Side-chain recognition between a minibinder and a fungal pectate lyase

The starting design is a four-helix, 87-residue minibinder set against a pectate lyase from Aspergillaceae. Every structure and binding outcome here comes from prediction, and none has been measured.

Target: MNRLLALLAVLATITSGVTARAIPAQREVLTQTNRNCEGSVVDSVHTETFGFVNLVVTGSNRIVAVAVLKGGTPNANYNVRLIQIKDRMAVDCGVCTKGGATLTTDDRGDGSINVQQAVAPGATAAWVDLNNKDDCANFFNIAPLSIV

Starting design: MEYSEMAKIMFANMPAEDAYNVAKKLLEVAQRIKEENPNGVSEEQWEFLGLLLHYFAYAEKKYGAKNPELGKRFEELLEQLLEVVEQ

Folding the sequences together gives this model.
């Protein structure tokens, strides 16, 4: 018991609040901010949050993104794309309805999934875009995060 | 402070076997959280799982750089954590 409490205390102290941004993988909130393939804001910024993404790069040069959606459309299938950026351009933007991982929401519109890619040569950032497979205007995404 | 920077500080002086044993215990906690919350975990529990993701990824990089077999052991823990985080 004391050892578990010590472990939790250590984890709690490492969570004390430093705003992380662009230099290795981090957590970012999901919003309905509309973004182009490069993850740049197209219209206005939306600040209401619908969950988050944790993104890490492993020692085997693999991007792992864990997306947690909160408050999407209930009982829906979302296409989840992990999009890498190289030279200010998307490596492979894909299409909103298919080709990514599938996140299926429960009765509350909640769900989670992981998506993974090998780091593309020369890529420096990545972001995650979720689109309802039946309605791409129903989307959630994060701002791009640095992978270098 | 970024999660990855927090992990670096935490591991600065930790021997690999201690780090692996801690990671295994934390994975067991994560697995119990999933078992006890079949309808989804709390926001605080997602914070914990997210910190573990960064912890396991950092440990895999650090110890795997010196010993590929240790890197594999931590990568296996990471894969098990990824199973926990999928709902």
């Amino acid at each position: 018991m004391n050892r578990l409490l010590a472990l939790l205390a250590v984890l709690a102290t490492i969570t004390s609040g430093v705003t992380a941004r662009a230099i290795p993988a981090q957590r970012e909130v999901l919003t309905q901010t509309n973004r182009n393939c490069e993850g740049s804001v197209v219209d206005s910024v939306h600040t209401e949050t619908f969950g988050f993404v944790n993104l890490v790069v492993t020692g085997s040069n693999r991007i792992v993104a864990v997306a947690v959606l909160k408050g999407g459309t209930p009982n829906a299938n979302y296409n989840v794309r992990l999009i890498q950026i190289k030279d200010r351009m998307a490596v492979d933007c894909g299409v909103c309805t298919k080709g990514g991982a599938t996140l299926t929401t429960d009765d509350r519109g909640d769900g989670s999934i992981n998506v993974q890619q090998a780091v593309a040569p020369g890529a420096t950032a990545a972001w995650v875009d979720l689109n309802n497979k039946d309605d791409c205007a129903n989307f959630f995404n994060i701002a791009p995060l640095s992978i270098v | 402070m970024e999660y990855s920077e927090m992990a670096k500080i935490m591991f600065a002086n930790m021997p690999a076997e201690d780090a692996y044993n801690v990671a295994k215990k934390l994975l067991e906690v994560a697995q119990r959280i999933k078992e006890e919350n079949p309808n989804g975990v709390s926001e605080e529990q997602w914070e914990f799982l997210g910190l573990l993701l960064h912890y396991f990824a950092y440990a895999e990089k650090k110890y795997g750089a010196k010993n590929p077999e240790l890197g594999k052991r931590f990568e296996e823990l990471l894969e098990q954590l990824l199973e926990v985080v999928e709902q």

Binder helices 3 and 4 lie across the target's strands, where W46, L53, A57, L82 and V85 cover a largely nonpolar surface including target F52, V56, V64, V66 and V68. Helices 1 and 2 meet a target helix bearing L7 and L11, while the binder's tail hydrogen-bonds to target S112 and N114. Each trial mutates the best binder so far, the incumbent, and is judged against it.

1. K61->E, in helix 3, is expected to reduce affinity. The lysine hydrogen-bonds to the backbone of target V57 and rests against G59. Glutamate cannot donate such a bond, and its charge may be unwelcome near backbone carbonyls, though the variant cannot be placed reliably.

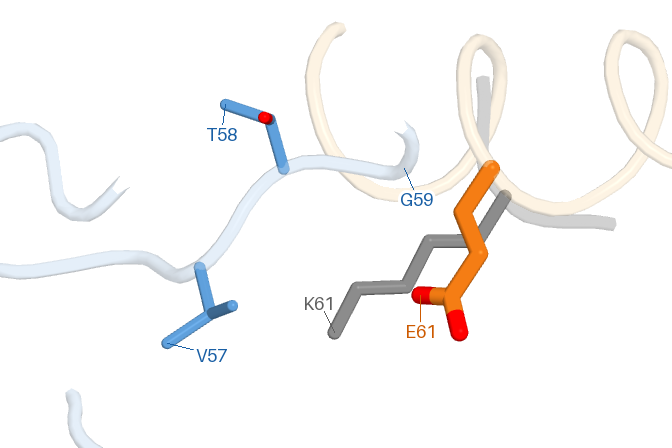
K61->E beside target V57, T58 and G59, with the old side chain gray, the new one orange and target residues blue. The close-ups each come from a single predicted structure, whose polar contacts are dashed; the text counts only contacts that most of the models share.

2. V41->L, in a loop, and E86->S, in the tail, are together predicted to be helpful, and both are kept. Either residue at 41 only grazes target K70. Serine preserves the contact with target I113 and hydrogen bonding to N114, now including its backbone. A short hydroxyl plausibly suits this strand, but neither mutation is tested alone.

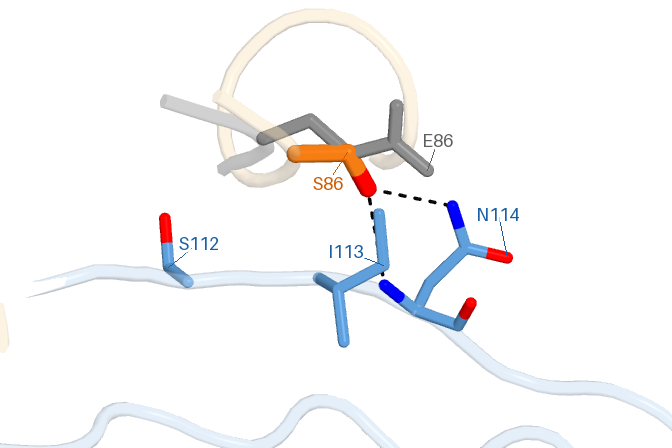
E86->S beside target S112, I113 and N114.

3. L82->R, in helix 4, is predicted to be very harmful. Leucine nestles against target V64 and N114, whereas the arginine variant has no dependable binding position. A long, charged side chain probably costs too much to bury here.

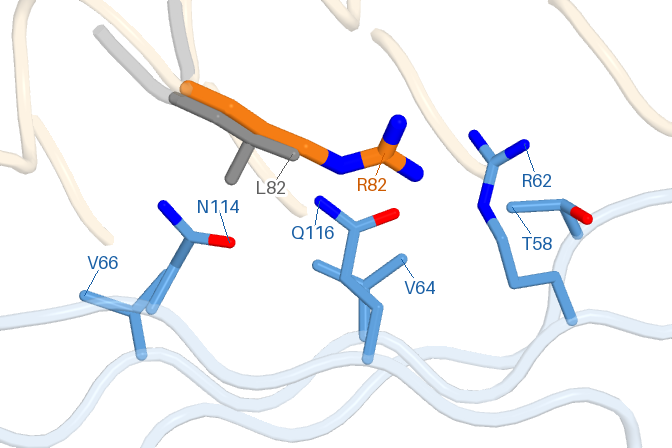
L82->R laid onto the earlier pose, near target R62, V64 and N114.

4. L82->F is expected to reduce affinity sharply. The ring still meets target V64 but exchanges N114 for Q116, and binder L53 leaves target V56. New contacts around target T58 and G59 apparently fail to compensate, suggesting that this site needs the size and shape of leucine as well as its hydrophobicity.

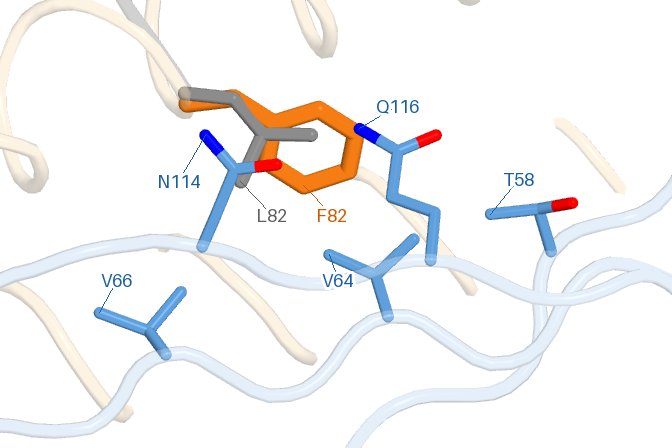
L82->F among target V64, N114 and Q116.

5. M10->F, in helix 1, is expected to enhance affinity and joins the incumbent. Methionine by now only brushes target L7, while phenylalanine settles against L8. The binder shifts, bringing its I9 onto target T15 and taking its V22 off target L7. A broad ring may cover this leucine-rich helix better.

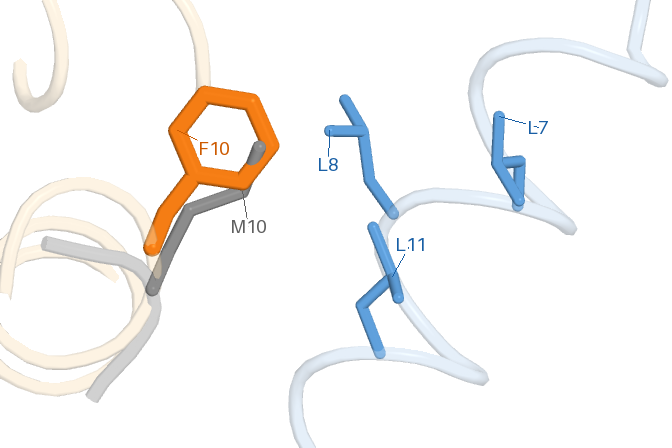
M10->F beside target L7, L8 and L11.

6. V85->M, in helix 4, is predicted to be helpful and is carried forward. Both residues touch target V66 and bond through their backbone to S112, so local contacts do not explain the gain. The binder shifts, restoring a salt bridge from its E43 to target R27 while shedding some packing elsewhere.

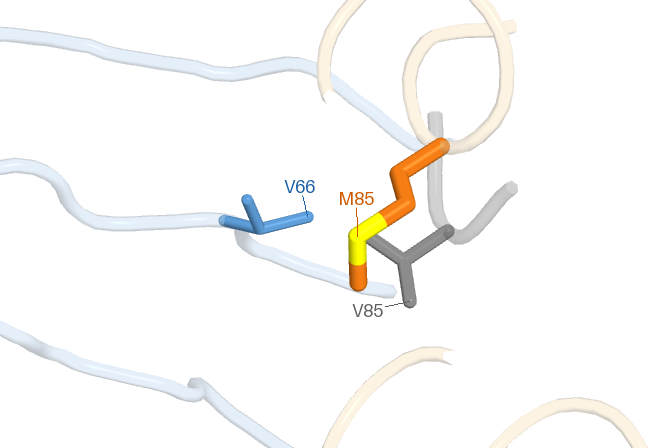
V85->M beside target V66.

7. W46->D, in helix 3, is expected to reduce affinity. Tryptophan spans target F52, V68 and S112. In a shifted pose, aspartate retains only F52 of these and pairs with target K70. The salt bridge seems a poor exchange for the indole's broad surface.

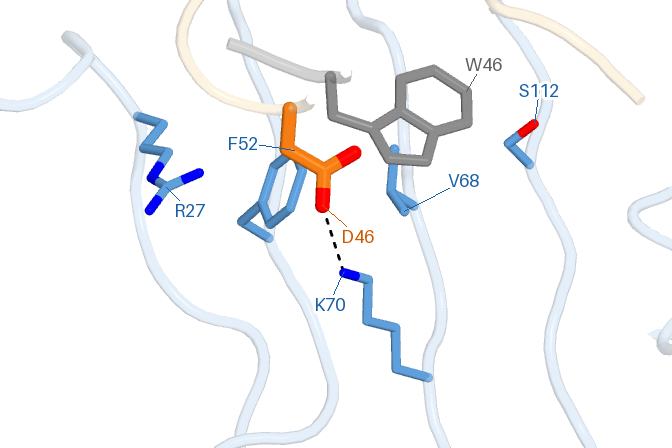
W46->D among target F52, V68, K70 and S112.

8. Combining G50->E, in helix 3, with the reversal S86->E is predicted to be harmful. E50 forms a salt bridge with target R27, touches F52 and hydrogen-bonds to N54. However, the pose shifts, binder L53 trades target N54 for V66, and position 86 loses its bond to the backbone of target N114. Either mutation could be responsible, and added contacts evidently guarantee no improvement.

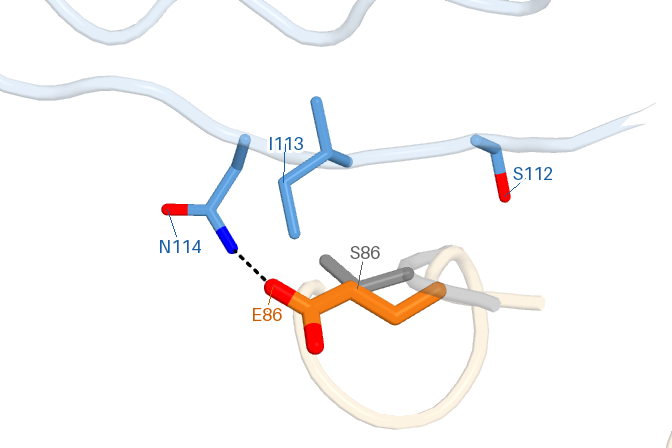
S86->E beside target S112, I113 and N114.

9. K61->F, in helix 3, with E75->R, in helix 4, is predicted to be harmless but brings no gain, so the incumbent stands. Phenylalanine rests on target G59 as lysine does. Arginine gives up the salt bridge to target R62 and merely skims S60. Position 61 may not need a positive charge, although opposing effects could be cancelling.

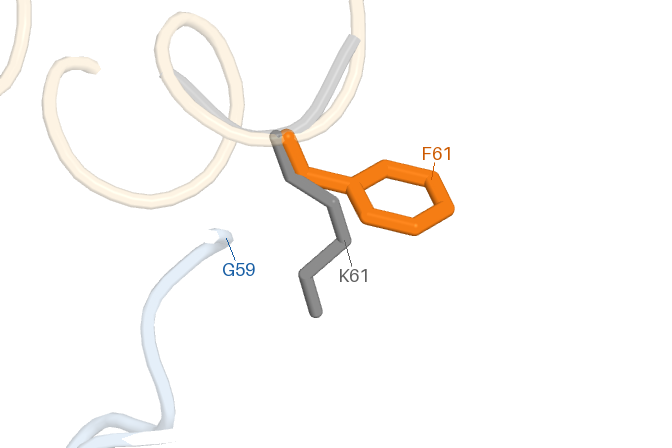
K61->F near target G59, with the old binder laid onto the new pose.

10. E60->D, in helix 3, is expected to leave affinity about unchanged and is not adopted here. Glutamate hydrogen-bonds to the backbone of target G59. The shorter aspartate, in a different pose, contacts target R21 and bonds to the backbone of A22, perhaps replacing one backbone partner with a comparable one.

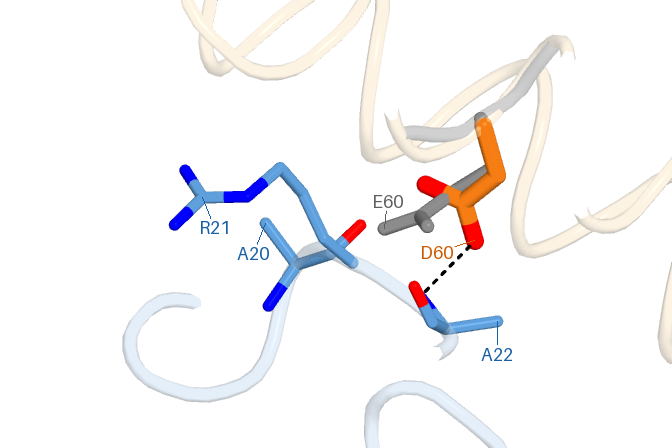
E60->D near target R21 and A22, with the old binder laid onto the new pose.

11. E60->Y is predicted to be strongly harmful. The binder again sits differently, with tyrosine against target A22 and no hydrogen bond replacing the one to G59. An acidic side chain may engage exposed backbone more readily than a bulky ring, though the altered pose clouds the comparison.

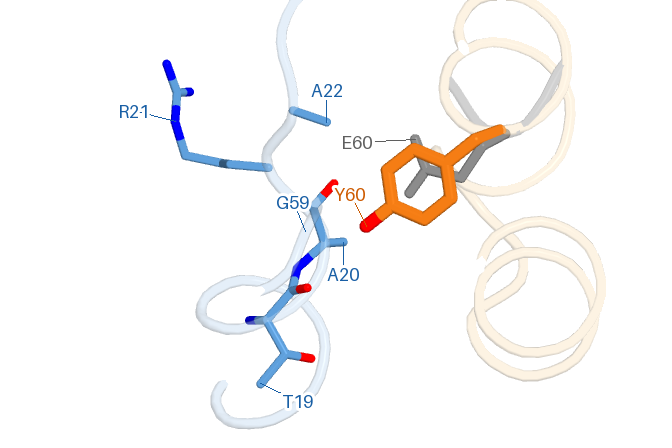
E60->Y near target A22 and G59, with the old binder laid onto the new pose.

12. Y55->F and E60->D, in helix 3, together with E79->Q, in helix 4, are expected to enhance affinity, and all are kept. Y55 has no consistent partner, whereas the less polar F55 reaches target L11. D60 holds the backbone bond to target G59, and Q79 replaces a salt bridge to target R62 with a hydrogen bond to Q116. Binder E75 gains hydrogen bonds to target T58 and S60. The credit belongs to the set.

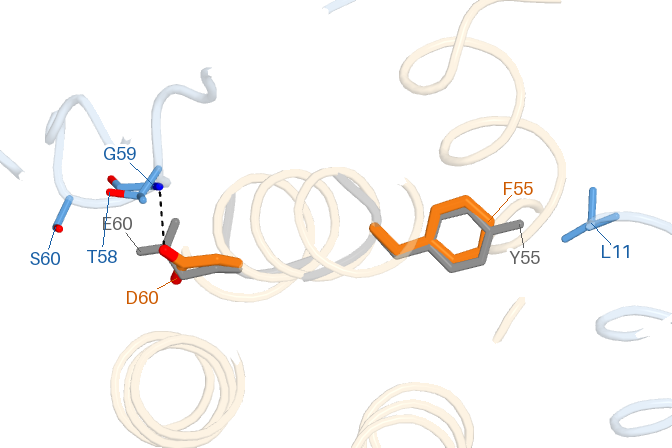
E60->D and Y55->F with target L11, T58, G59 and S60, with the old binder laid onto the new pose.

13. K25->R, in helix 2, is predicted to be neutral, and lysine stays. It scarcely reaches target L4, and arginine finds no lasting partner, as might be expected of a conservative exchange at the rim.

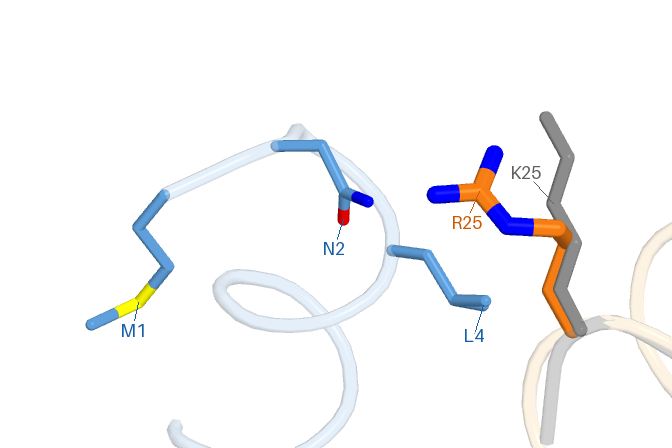
K25->R near target M1, N2 and L4.

14. With E43->D, in helix 3, affinity is expected to hold roughly steady, and the incumbent remains. Glutamate forms salt bridges with target R27 and K70, while the shorter aspartate hardly reaches K70. Binder F55 also leaves target L11. The bridges may contribute little, perhaps because water competes for these charges.

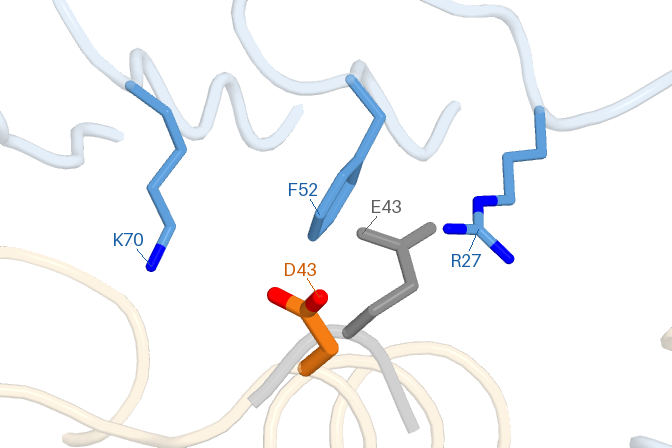
E43->D near target R27, F52 and K70.

15. E2->Q near the N terminus, E44->S in helix 3 and E75->L in helix 4 are jointly predicted to be harmful. The first two lose only glancing contacts. Leucine touches target T58 but cannot reproduce glutamate's hydrogen bonds to T58 and S60, and binder Q79 loses its bond to target Q116. These polar losses are a plausible cause, though no mutation is isolated.

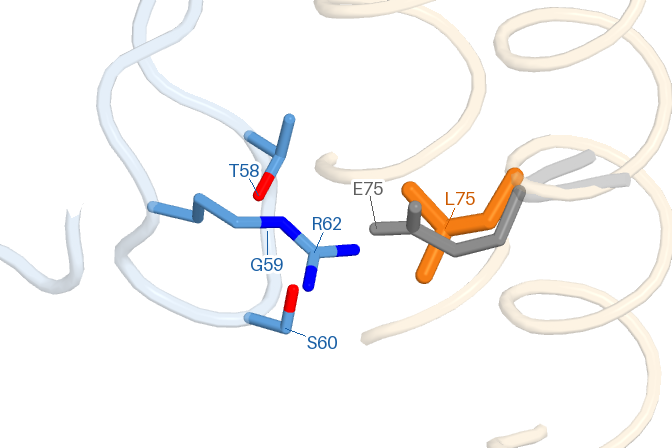
E75->L beside target T58, S60 and R62.

16. V22->Y, in helix 2, is expected to make little difference to affinity and is not retained. Valine lies against target L4, while tyrosine has no stable contact, and binder F55 parts from target L11. Gains elsewhere, including a salt bridge from binder E75 to target R62, may offset this.

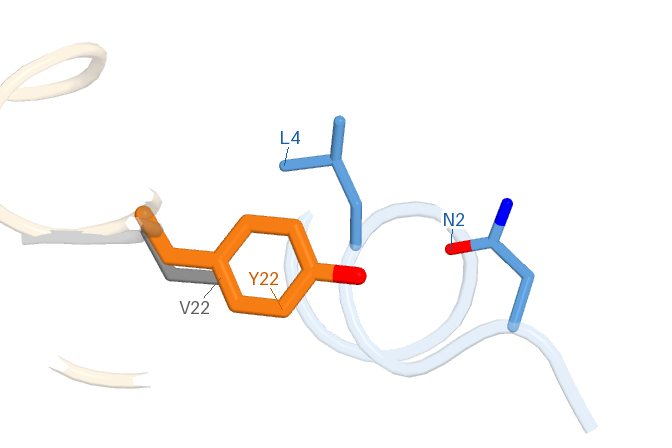
V22->Y near target N2 and L4.

17. N39->S, in a loop, with W46->S, in helix 3, is expected to reduce affinity greatly. Position 39 still bonds to target R108 through its own backbone. S46 hydrogen-bonds to target R27 but abandons F52, V68 and S112. Losing the indole is the likelier cause, given trial 7, although N39->S may contribute.

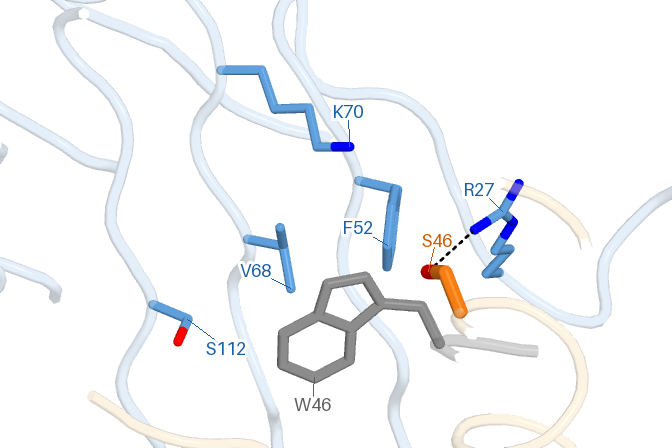
W46->S among target R27, F52, V68 and S112.

18. L53->Y, in helix 3, is predicted to be severely harmful. Leucine fits against target N54 and V56 in the middle of the interface, and the variant finds no convincing placement. Tyrosine is probably too large, or its hydroxyl too polar, for this space.

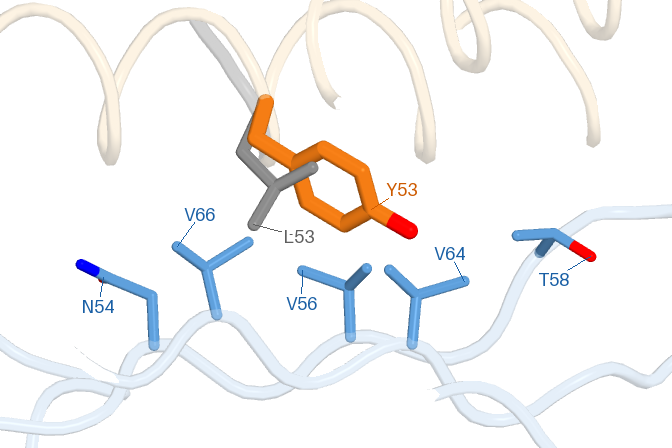
L53->Y laid onto the earlier pose, near target N54, V56 and V66.

The best design is the incumbent from trial 12, which carries M10->F, V41->L, Y55->F, E60->D, E79->Q, V85->M and E86->S. It is predicted to bind far better than the start, and its interface is modelled with confidence.

Final design: MEYSEMAKIFFANMPAEDAYNVAKKLLEVAQRIKEENPNGLSEEQWEFLGLLLHFFAYADKKYGAKNPELGKRFEELLQQLLEVMSQ

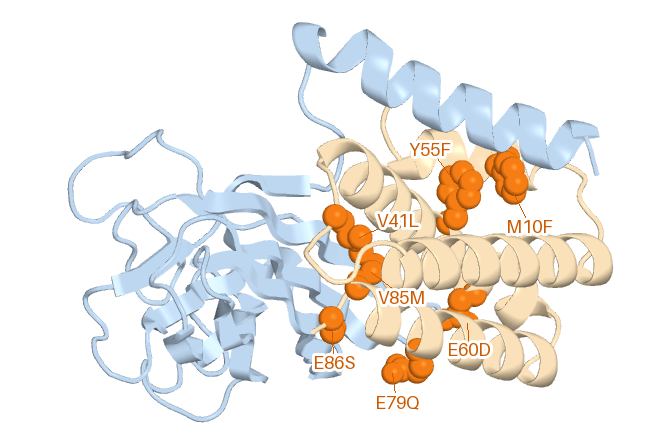
The final complex, with the target pale blue, the binder pale orange and side chains that differ from the start as orange spheres.

Against this target, the predictions favor a closely fitted nonpolar center on the strands: tryptophan at binder position 46 over target F52 and V68, leucines at 53 and 82 against target V56 and V64, and methionine at 85 on target V66. Phenylalanine at binder position 10 suits the target's leucine-rich helix, which F55 also touches.

Around that center they favor hydrogen-bonding side chains: binder D60 and E75 facing target T58 to S60, Q79 facing target Q116, and S86 facing target N114. Support for these, as for F55, comes from combined mutations. Binder positions 22, 25 and 43 tolerate the substitutions tried. The predictions argue against small polar residues at 46, tyrosine at 53 or 60, arginine or phenylalanine at 82, and glutamate at 61, and against giving up central packing for a new salt bridge.